# Shaping a minibinder against a Uma2 family endonuclease

The target is a Uma2 family endonuclease from Cyanophyceae, possibly just one domain of the protein. Every effect and structure described here is predicted, and no binding measurements are involved.

Target sequence: MTPLPEHEVAKIFIADFIKILLEELSIDFWPLGSTTFKNKAMWQGIEPDDCFYIQNEAAVRQKDRLDLATDPPPDLALEVDVTSPTNREIYEGLKVPELWQFNRGKLTIYLLQDNGKYVESTQSAIFPNLPVVDVIPVYLERAKIEGRNQTMRAFRAWVSSETGFLA

Starting binder, 70 residues: QSEEEKEAIRIVKEELKEVAEELKKKGGDESDIRQIEFAIKQLERSKEPEFMILYAIRLIERLREELESQ

The two are predicted to dock like this:
Amino acid sequence: MTPLPEHEVAKIFIADFIKILLEELSIDFWPLGSTTFKNKAMWQGIEPDDCFYIQNEAAVRQKDRLDLATDPPPDLALEVDVTSPTNREIYEGLKVPELWQFNRGKLTIYLLQDNGKYVESTQSAIFPNLPVVDVIPVYLERAKIEGRNQTMRAFRAWVSSETGFLA
Amino acid sequence: QSEEEKEAIRIVKEELKEVAEELKKKGGDESDIRQIEFAIKQLERSKEPEFMILYAIRLIERLREELESQ
Repeated sequence: MTPLPEHEVAKIFIADFIKILLEELSIDFWPLGSTTFKNKAMWQGIEPDDCFYIQNEAAVRQKDRLDLATDPPPDLALEVDVTSPTNREIYEGLKVPELWQFNRGKLTIYLLQDNGKYVESTQSAIFPNLPVVDVIPVYLERAKIEGRNQTMRAFRAWVSSETGFLA
Repeated sequence: QSEEEKEAIRIVKEELKEVAEELKKKGGDESDIRQIEFAIKQLERSKEPEFMILYAIRLIERLREELESQ
């Protein structure tokens, strides 16, 4: 099935907002995009719309291939227009700590708990002091109205002002 | 801020509140109510009200479609 343009815009722009957040907060990361992750025990694989390594960034960036039997999962995965409980269960099995789902103009964050299950959160564990759940949908709509470059500059300025770089 | 812009803000805020009340009565998703509350706050404080009015209109349209599909 051919992806809709609106799906591709949301996926790319939300990933760009995540990159800006990581950059402005000086958090090292390795983006792996739509890399396929397999869970052989469940005979399932999943390909997120985007994903990011943070905790193990240095180790992962040196690898040409990943094997989840021996390599860690990404710290953050992004899904657009897919909110299936089955997909969330696959990410739980892969032990991805933070999952972002964007559907119908709304961002939902799931945080993996010690019992191996997700709970919905209004706060990101990666960006705990920024209201990303509230702000990202607004900036995504802004991009559709005002264009990409202008919006990305405004978003970066917003992140910078909220992190107190000028203090 | 023009008088037309102030009136548009008032109208859109009223409609957002009506949608929030209807969602509450029907047991709607709390995340939708949170989104409405954030939009109202931004309409009151935004330095860029034209954009926030457009955002709020689209939010109202989406949530009304969801309410009708129930």

The binder meets the target with its second and third helices and the loops leading into them. On one side, its Asp29, Ser31, Asp32, Gln35, Arg62 and Glu66 make polar contacts with the target's Arg104–Lys106 segment. On the other, its Phe38, Phe51, Leu54 and Tyr55 rest against a target helix carrying Val138, Glu141, Arg142 and Ile145. Each step modifies the best design so far and is judged against it.

## The target's helix and the Gly105 loop

Step 1 makes Phe51→Tyr/Met52→Asp in the binder's third helix. Phe51 lies against the target's Val138, Arg142 and Ile145, while Met52 only grazes Val138. In the prediction, this pair tends to leave binding alone, and the starting design stays. Tyr51 keeps the Arg142 contact and hydrogen-bonds to the target's Glu146, while Asp52 makes no lasting contact. The new polar bond may simply offset the lost nonpolar packing.

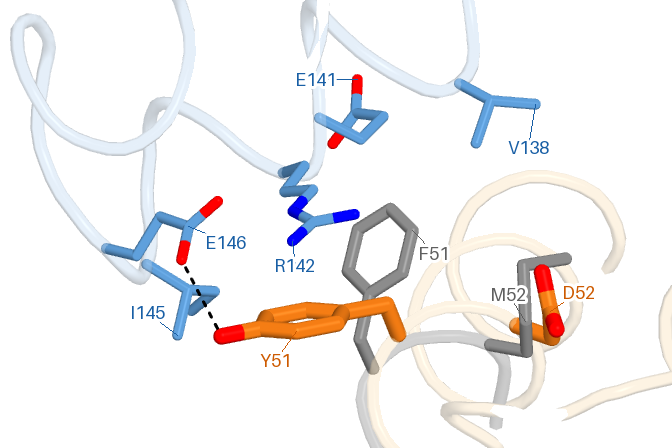
Phe51→Tyr/Met52→Asp near the target's Val138, Arg142, Ile145 and Glu146, with old side chains gray, new ones orange and target residues blue. Only one of the repeated predictions is pictured each time, with dashes for its possible hydrogen bonds; the discussion ignores those that don't recur across predictions.

Step 2 tries Gln35→Tyr/Phe38→Arg in the second helix. Gln35 hydrogen-bonds to the backbone of the target's Gly105, and Phe38 covers its Asp134, Val135 and Val138. The predicted association seems to deteriorate. The variant has no reliable placement, so its contacts are unknown, but a charged arginine is plausibly a poor substitute for a ring lying on valines.

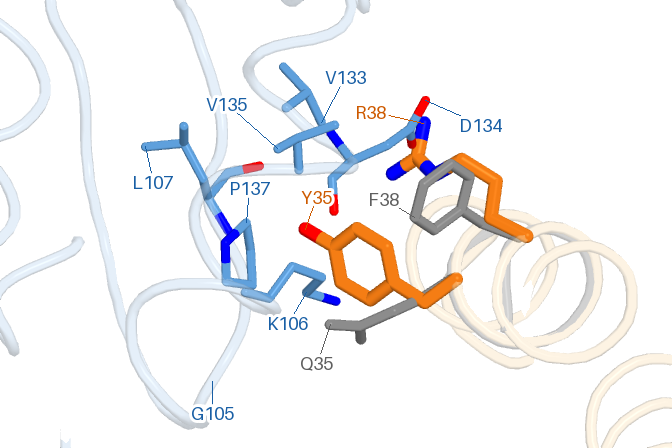
Gln35→Tyr/Phe38→Arg, overlaid on the earlier design's pose, near the target's Gly105, Asp134 and Val135.

Step 3 is Ser31→Glu/Tyr55→Phe. Ser31 hydrogen-bonds to the target's Lys106, and Tyr55 leans on its Val138 and Glu141. The modelled complex seems far more loosely bound. No dependable pose emerges, so the lengthened side chain at 31 and the missing hydroxyl at 55 both remain suspects.

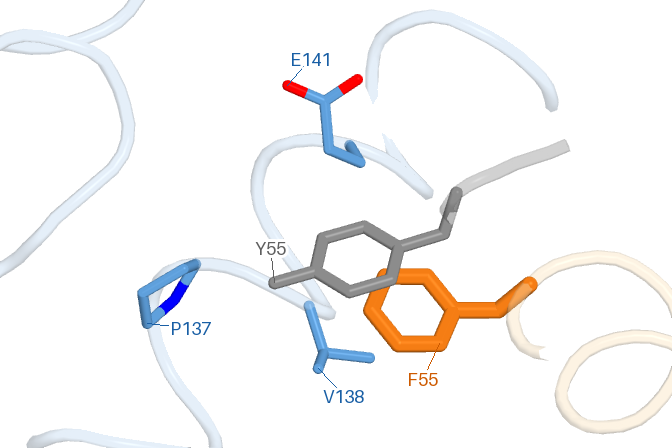
Tyr55→Phe beside the target's Pro137, Val138 and Glu141.

Step 4 brings Gln35→Arg/Glu66→Asp, changing the binder's link to the target's Gly105 backbone and its salt bridge to Arg104. By prediction, the binder may well bind less avidly. Its position is again uncertain. Arginine adds positive charge near an already basic segment, and aspartate has less reach than glutamate, so either could contribute.

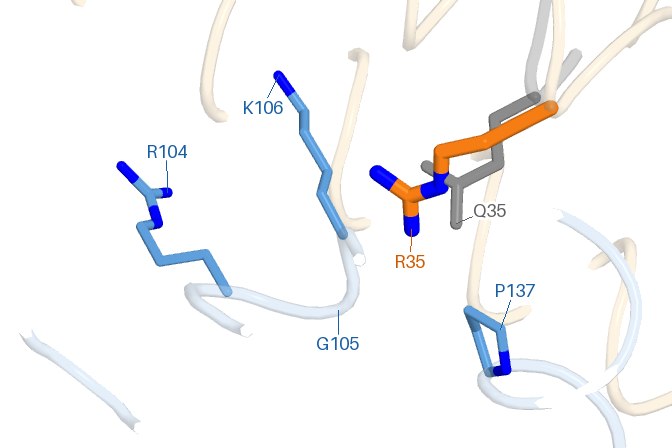
Gln35→Arg near the target's Arg104, Gly105 and Lys106.

Step 5 makes Phe51→Val/Leu54→Ser. Both original residues touch the target's Ile145, and Phe51 also covers Val138 and Arg142. With these engineered in, the target is predicted to find the binder a much tighter partner, and this becomes the best design so far. Val51 still meets Arg142 and Ile145, while Ser54 hydrogen-bonds to the target's Glu141. The binder's Glu50, Met52 and Tyr55 now settle against the target's Ile145, Val138 and Pro137, respectively. Smaller side chains probably let the helices fit more closely, though neither replacement can be credited alone.

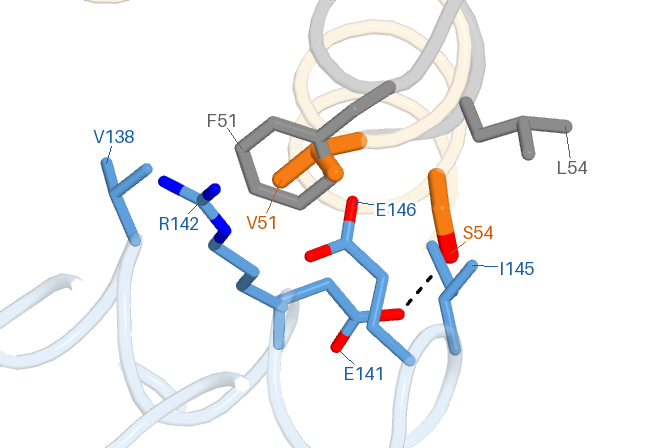
Phe51→Val/Leu54→Ser against the target's Val138, Glu141, Arg142 and Ile145.

## Around the target's Arg104, Lys106 and Glu141

Step 6 tries Glu50→Asp/Arg62→Tyr. Glu50 rests on the target's Ile145. Arg62 lies along the target's Arg104 and Lys106 and, despite their like charge, hydrogen-bonds to the Arg104 backbone. Applied to the best design so far, the pair disfavors predicted binding. Asp50 leaves Ile145 and sits near the target's negative Glu146. Tyr62 contacts the target's Asn103, Arg104 and Lys106 without the backbone bond, and the binder's Asp29 loses its salt bridge to Lys106. Both sites could be paying a price.

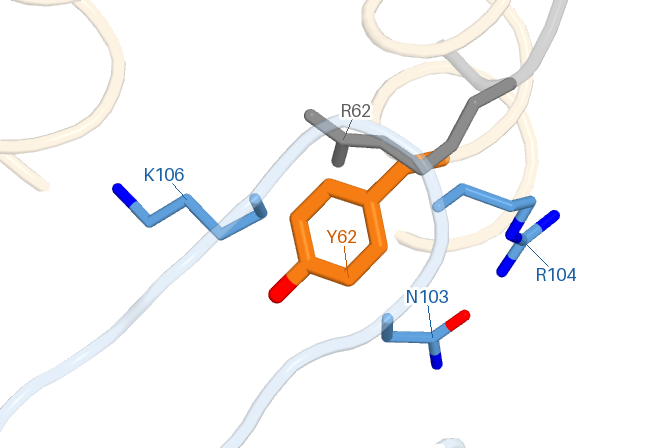
Arg62→Tyr beside the target's Asn103, Arg104 and Lys106.

For step 7, consider Arg62→Tyr/Ser69→Ala, which pairs the same replacement beside the target's Arg104 with one at a serine that has no stable target contact. This tends to worsen computed binding. Ala69 also stays clear, which points toward Tyr62. The backbone bond disappears, as do the salt bridges from the binder's Asp29 and Arg58 to the target's Lys106 and Glu141. New hydrogen bonds from the binder's Ser31 and Gln35 apparently do not compensate.

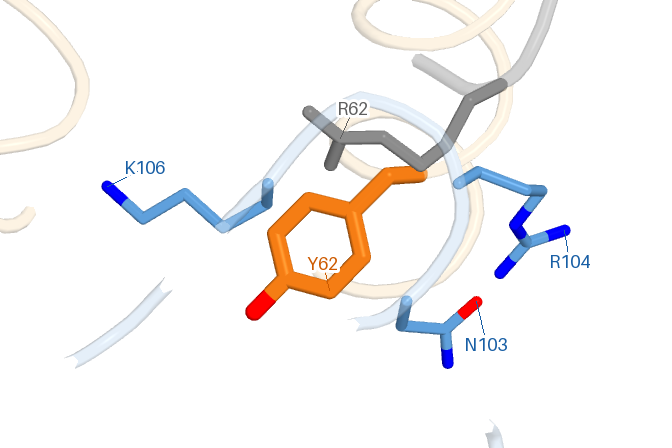
Arg62→Tyr with the target's Asn103, Arg104 and Lys106 drawn.

Step 8 is Gln35→Arg/Arg58→Lys. Gln35 holds the target's Gly105 backbone, and Arg58 forms a salt bridge with its Glu141, close to its Lys144. The predicted association seems to deteriorate sharply. Lys58 keeps the salt bridge. Arg35 bonds instead to the backbone of the target's Leu107 and presses against the positive Lys106, which loses its hydrogen bond from the binder's Ser31. Disturbing this lysine's surroundings is a likely cost.

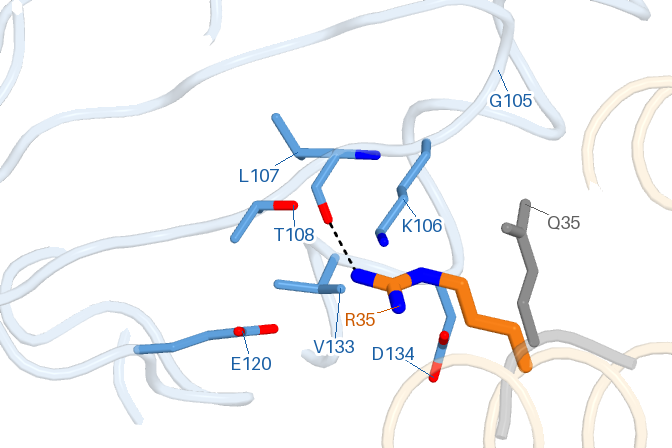
Gln35→Arg near the target's Gly105, Lys106, Leu107 and Glu120.

Step 9 combines Ser31→Asn/Arg58→Lys, at residues paired with the target's Lys106 and Glu141, respectively. The modelled complex seems more loosely bound. Asn31 hydrogen-bonds to the target's Glu120 instead of Lys106, while Lys58 keeps the contacts arginine had. The switch of partner may matter, as may lysine's more limited hydrogen bonding, but this step cannot separate them.

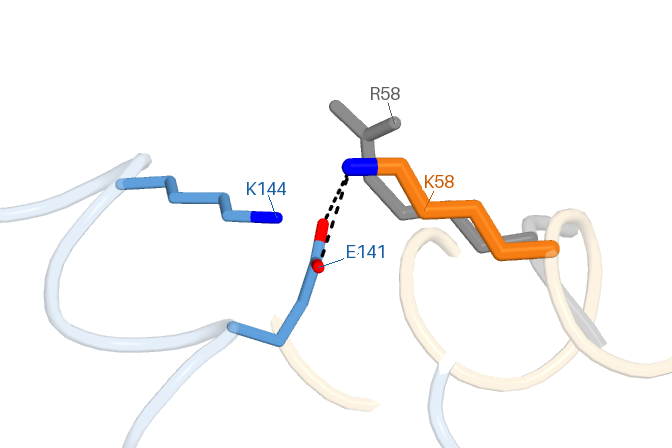
Arg58→Lys beside the target's Glu141 and Lys144.

## The binder's loop before helix 3

Step 10 makes Lys47→Ile/Glu48→Met. Lys47 has no lasting contact with the target, while Glu48 forms a salt bridge with its Arg142 but also lies near its negative Glu146. The prediction is that the binder may well bind more avidly, and both replacements join the best design so far. Ile47 and Met48 reach the target's Phe165, and Met48 also lies along Arg142. Covering an aromatic ring and removing a repulsion seem to outweigh the lost salt bridge.

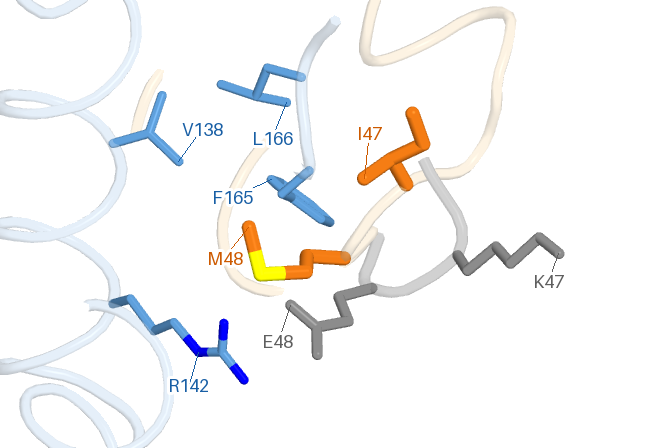
Lys47→Ile/Glu48→Met near the target's Arg142, Phe165 and Leu166.

## The polar faces of helices 2 and 3

Step 11 tries Arg58→Lys/Arg62→Tyr. Arg58 now forms salt bridges with the target's Glu6 and Glu141, while Arg62 holds its Arg104 backbone. The target is expected to find this variant a much looser partner. Lys58 keeps the bridge to Glu6 but merely touches Glu141, and Tyr62 lacks the backbone bond. Arginine's broad, branched tip may serve both sites better.

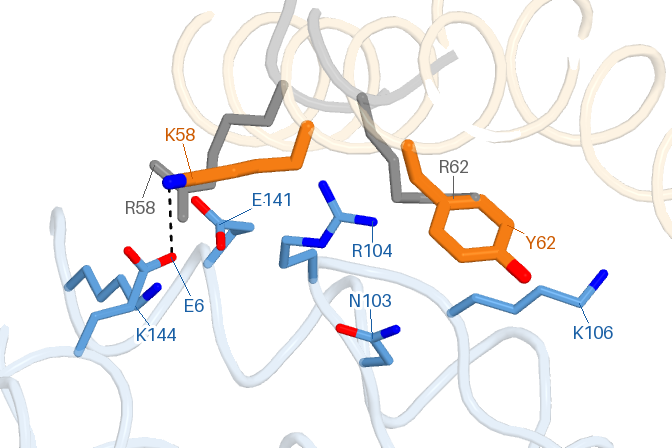
Arg58→Lys/Arg62→Tyr near the target's Glu6, Arg104, Lys106 and Glu141.

Step 12, Gln35→Arg/Arg62→Tyr, changes the residues that bond to the target's backbone at Gly105 and Arg104. Applied to the best design so far, it disfavors binding in the model. Arg35 bonds to the target's Leu107 backbone and Glu120 but crowds Lys106, and Tyr62 touches Asn103 and Lys106. Both original backbone bonds go, and Lys106 loses the binder's Asp29 and Ser31 as partners, probably more than the new contacts repay.

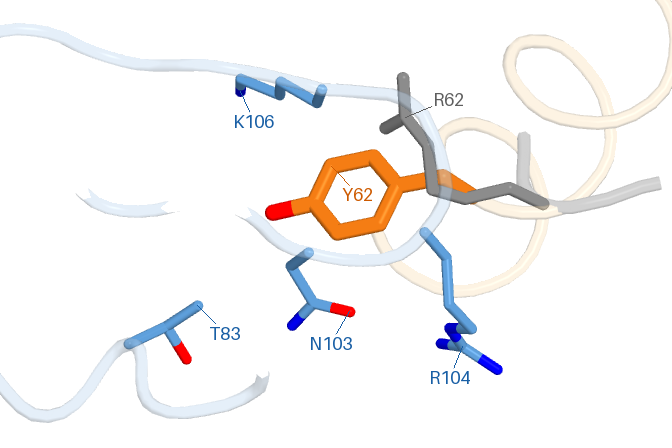
Arg62→Tyr near the target's Thr83, Asn103, Arg104 and Lys106.

For step 13, consider Ser31→Asn/Arg62→Tyr, at residues that hydrogen-bond to the target's Lys106 and Arg104. This tends to worsen predicted binding greatly. Asn31 again turns to the target's Glu120, and Tyr62 packs without a hydrogen bond. The binder's Asp29 also releases Lys106, and its Arg34 leaves the target's Thr122, suggesting that this whole edge loosens.

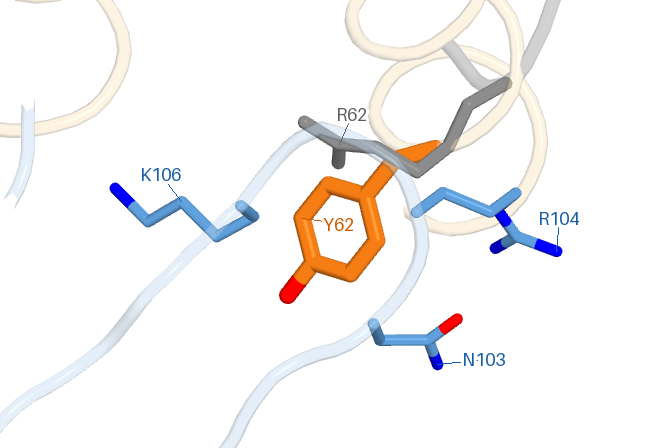
Arg62→Tyr alongside the target's Asn103, Arg104 and Lys106.

## The first helix and both ends of the third

Step 14 makes Val12→Ala/Glu50→Lys. Val12, in the binder's first helix, has no regular contact with the target, and Glu50 rests on the target's Ile145. The computed association seems to deteriorate severely. No trustworthy pose is available to explain it. Alanine might weaken the binder's own packing, or the reversed charge at 50 might be unwelcome.

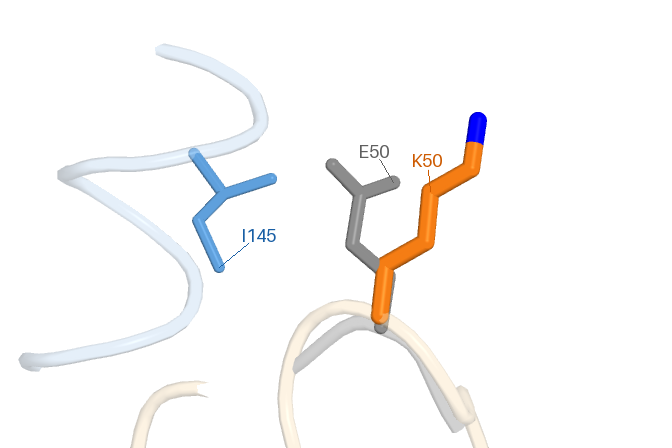
Glu50→Lys, overlaid on the earlier design's pose, beside the target's Ile145.

Step 15 is Arg62→Tyr/Leu63→Ile. Arg62 lies along the target's Arg104 and Lys106, while Leu63 makes no sustained contact. The modelled complex seems far more loosely bound. Tyr62 touches only Lys106, and Ile63 stays off the target. The lost Arg104 contact probably hurts, and isoleucine, branched close to the backbone, may suit the helix less well.

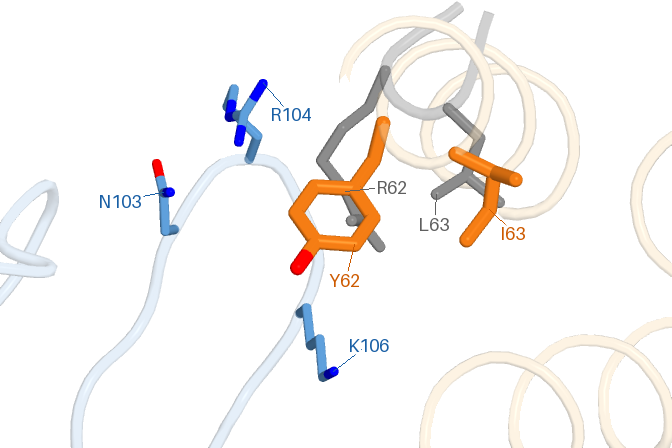
Arg62→Tyr/Leu63→Ile near the target's Asn103, Arg104 and Lys106.

## Positions 54 and 55, the loop and Gln35

Step 16 tries Ser54→Asp/Tyr55→Phe. Ser54 hydrogen-bonds to the target's Glu141, and Tyr55 sits on its Pro137 and Val138. By prediction, the binder may well bind far less avidly. The placement is unresolved, but aspartate would face a like charge at Glu141. Phe55 also accompanied the large loss in step 3, so the tyrosine hydroxyl may matter too.

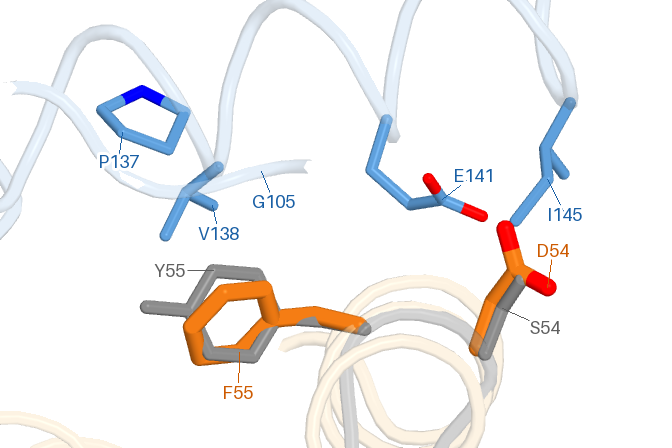
Ser54→Asp/Tyr55→Phe, overlaid on the earlier design's pose, near the target's Pro137, Val138 and Glu141.

Step 17 brings Ile47→Thr/Ser54→Thr, at residues touching the target's Phe165 and Glu141, respectively. The target is predicted to find the binder an essentially unchanged partner, and the variant is not carried forward. Thr47 loses its contact, while Thr54 gives up the hydrogen bond but nestles against the target's Glu141 and Ile145. Either the effects cancel, or neither original interaction is essential.

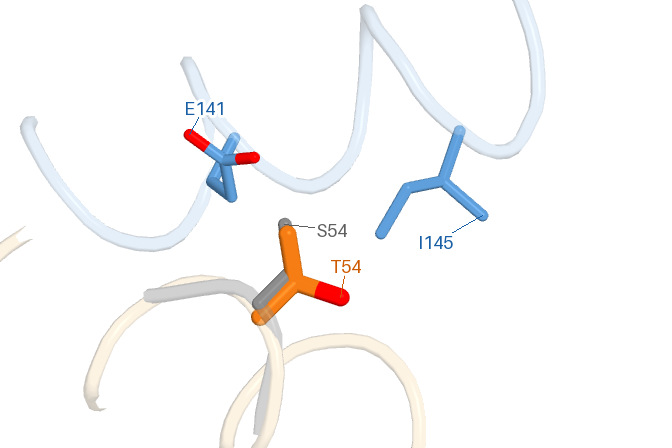
Ser54→Thr beside the target's Glu141 and Ile145.

Step 18 makes Gln35→Arg/Ile47→Asn, at the binder's contacts with the target's Gly105 backbone and Phe165. Applied to the best design so far, it strongly disfavors predicted binding, and no convincing pose results. Because a polar residue at 47 was tolerated in step 17, suspicion falls more on Arg35, although asparagine may disturb the loop in ways threonine does not.

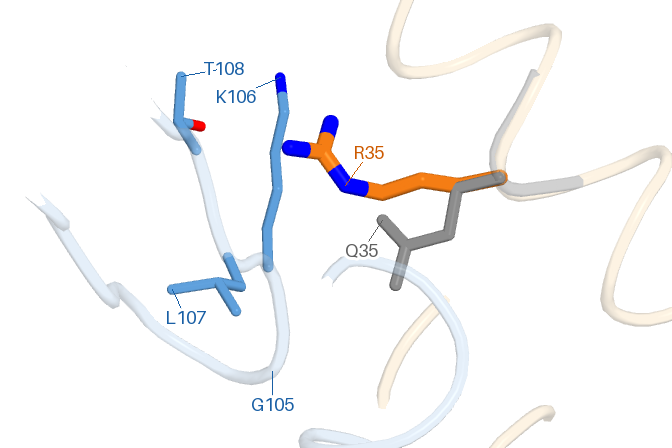
Gln35→Arg, overlaid on the earlier design's pose, near the target's Gly105, Lys106 and Leu107.

## What the target wants from a binder

The best design overall comes from step 10 and carries Lys47→Ile/Glu48→Met/Phe51→Val/Leu54→Ser. It has a confidently modelled interface and is predicted to bind far better than the starting design.

Final sequence: QSEEEKEAIRIVKEELKEVAEELKKKGGDESDIRQIEFAIKQLERSIMPEVMISYAIRLIERLREELESQ

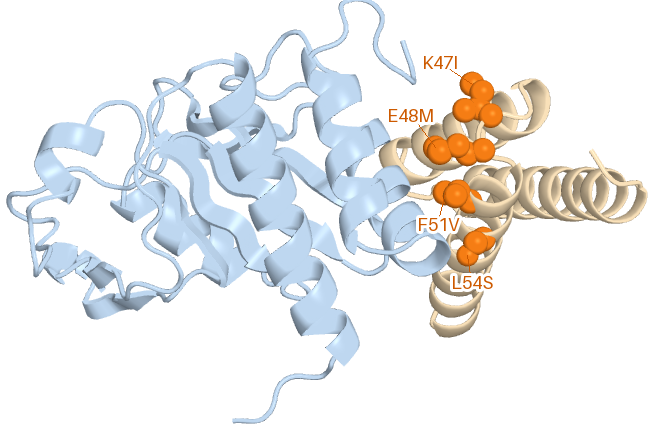
The final complex, with the target pale blue, the binder pale orange and the side chains that differ from the start as orange spheres.

Against the target's helix, the predictions favor compact binder residues: valine at 51 and a small, uncharged serine or threonine at 54. They also favor keeping Phe38 and Tyr55 over the target's Val138, Glu50 on its Ile145, and Arg58 between its Glu6 and Glu141. Near the target's Phe165 they favor a nonpolar loop, with methionine at 48 and isoleucine at 47, though the latter appears replaceable.

At the target's basic Arg104–Lys106 segment, the predictions favor the original polar network. The binder's Asp29, Ser31 and Asp32 engage Lys106, while its Gln35 and Arg62 hydrogen-bond to the target's backbone.

Every variant with Arg35, Phe55, Lys58 or Tyr62, or with a larger residue at 31, is predicted to bind less well, as are those that shorten or reverse the charge of Glu50. None of these replacements was tried alone, so the case for avoiding them is strongest where the loss recurs with varied partners, as it does for Arg35 and Tyr62.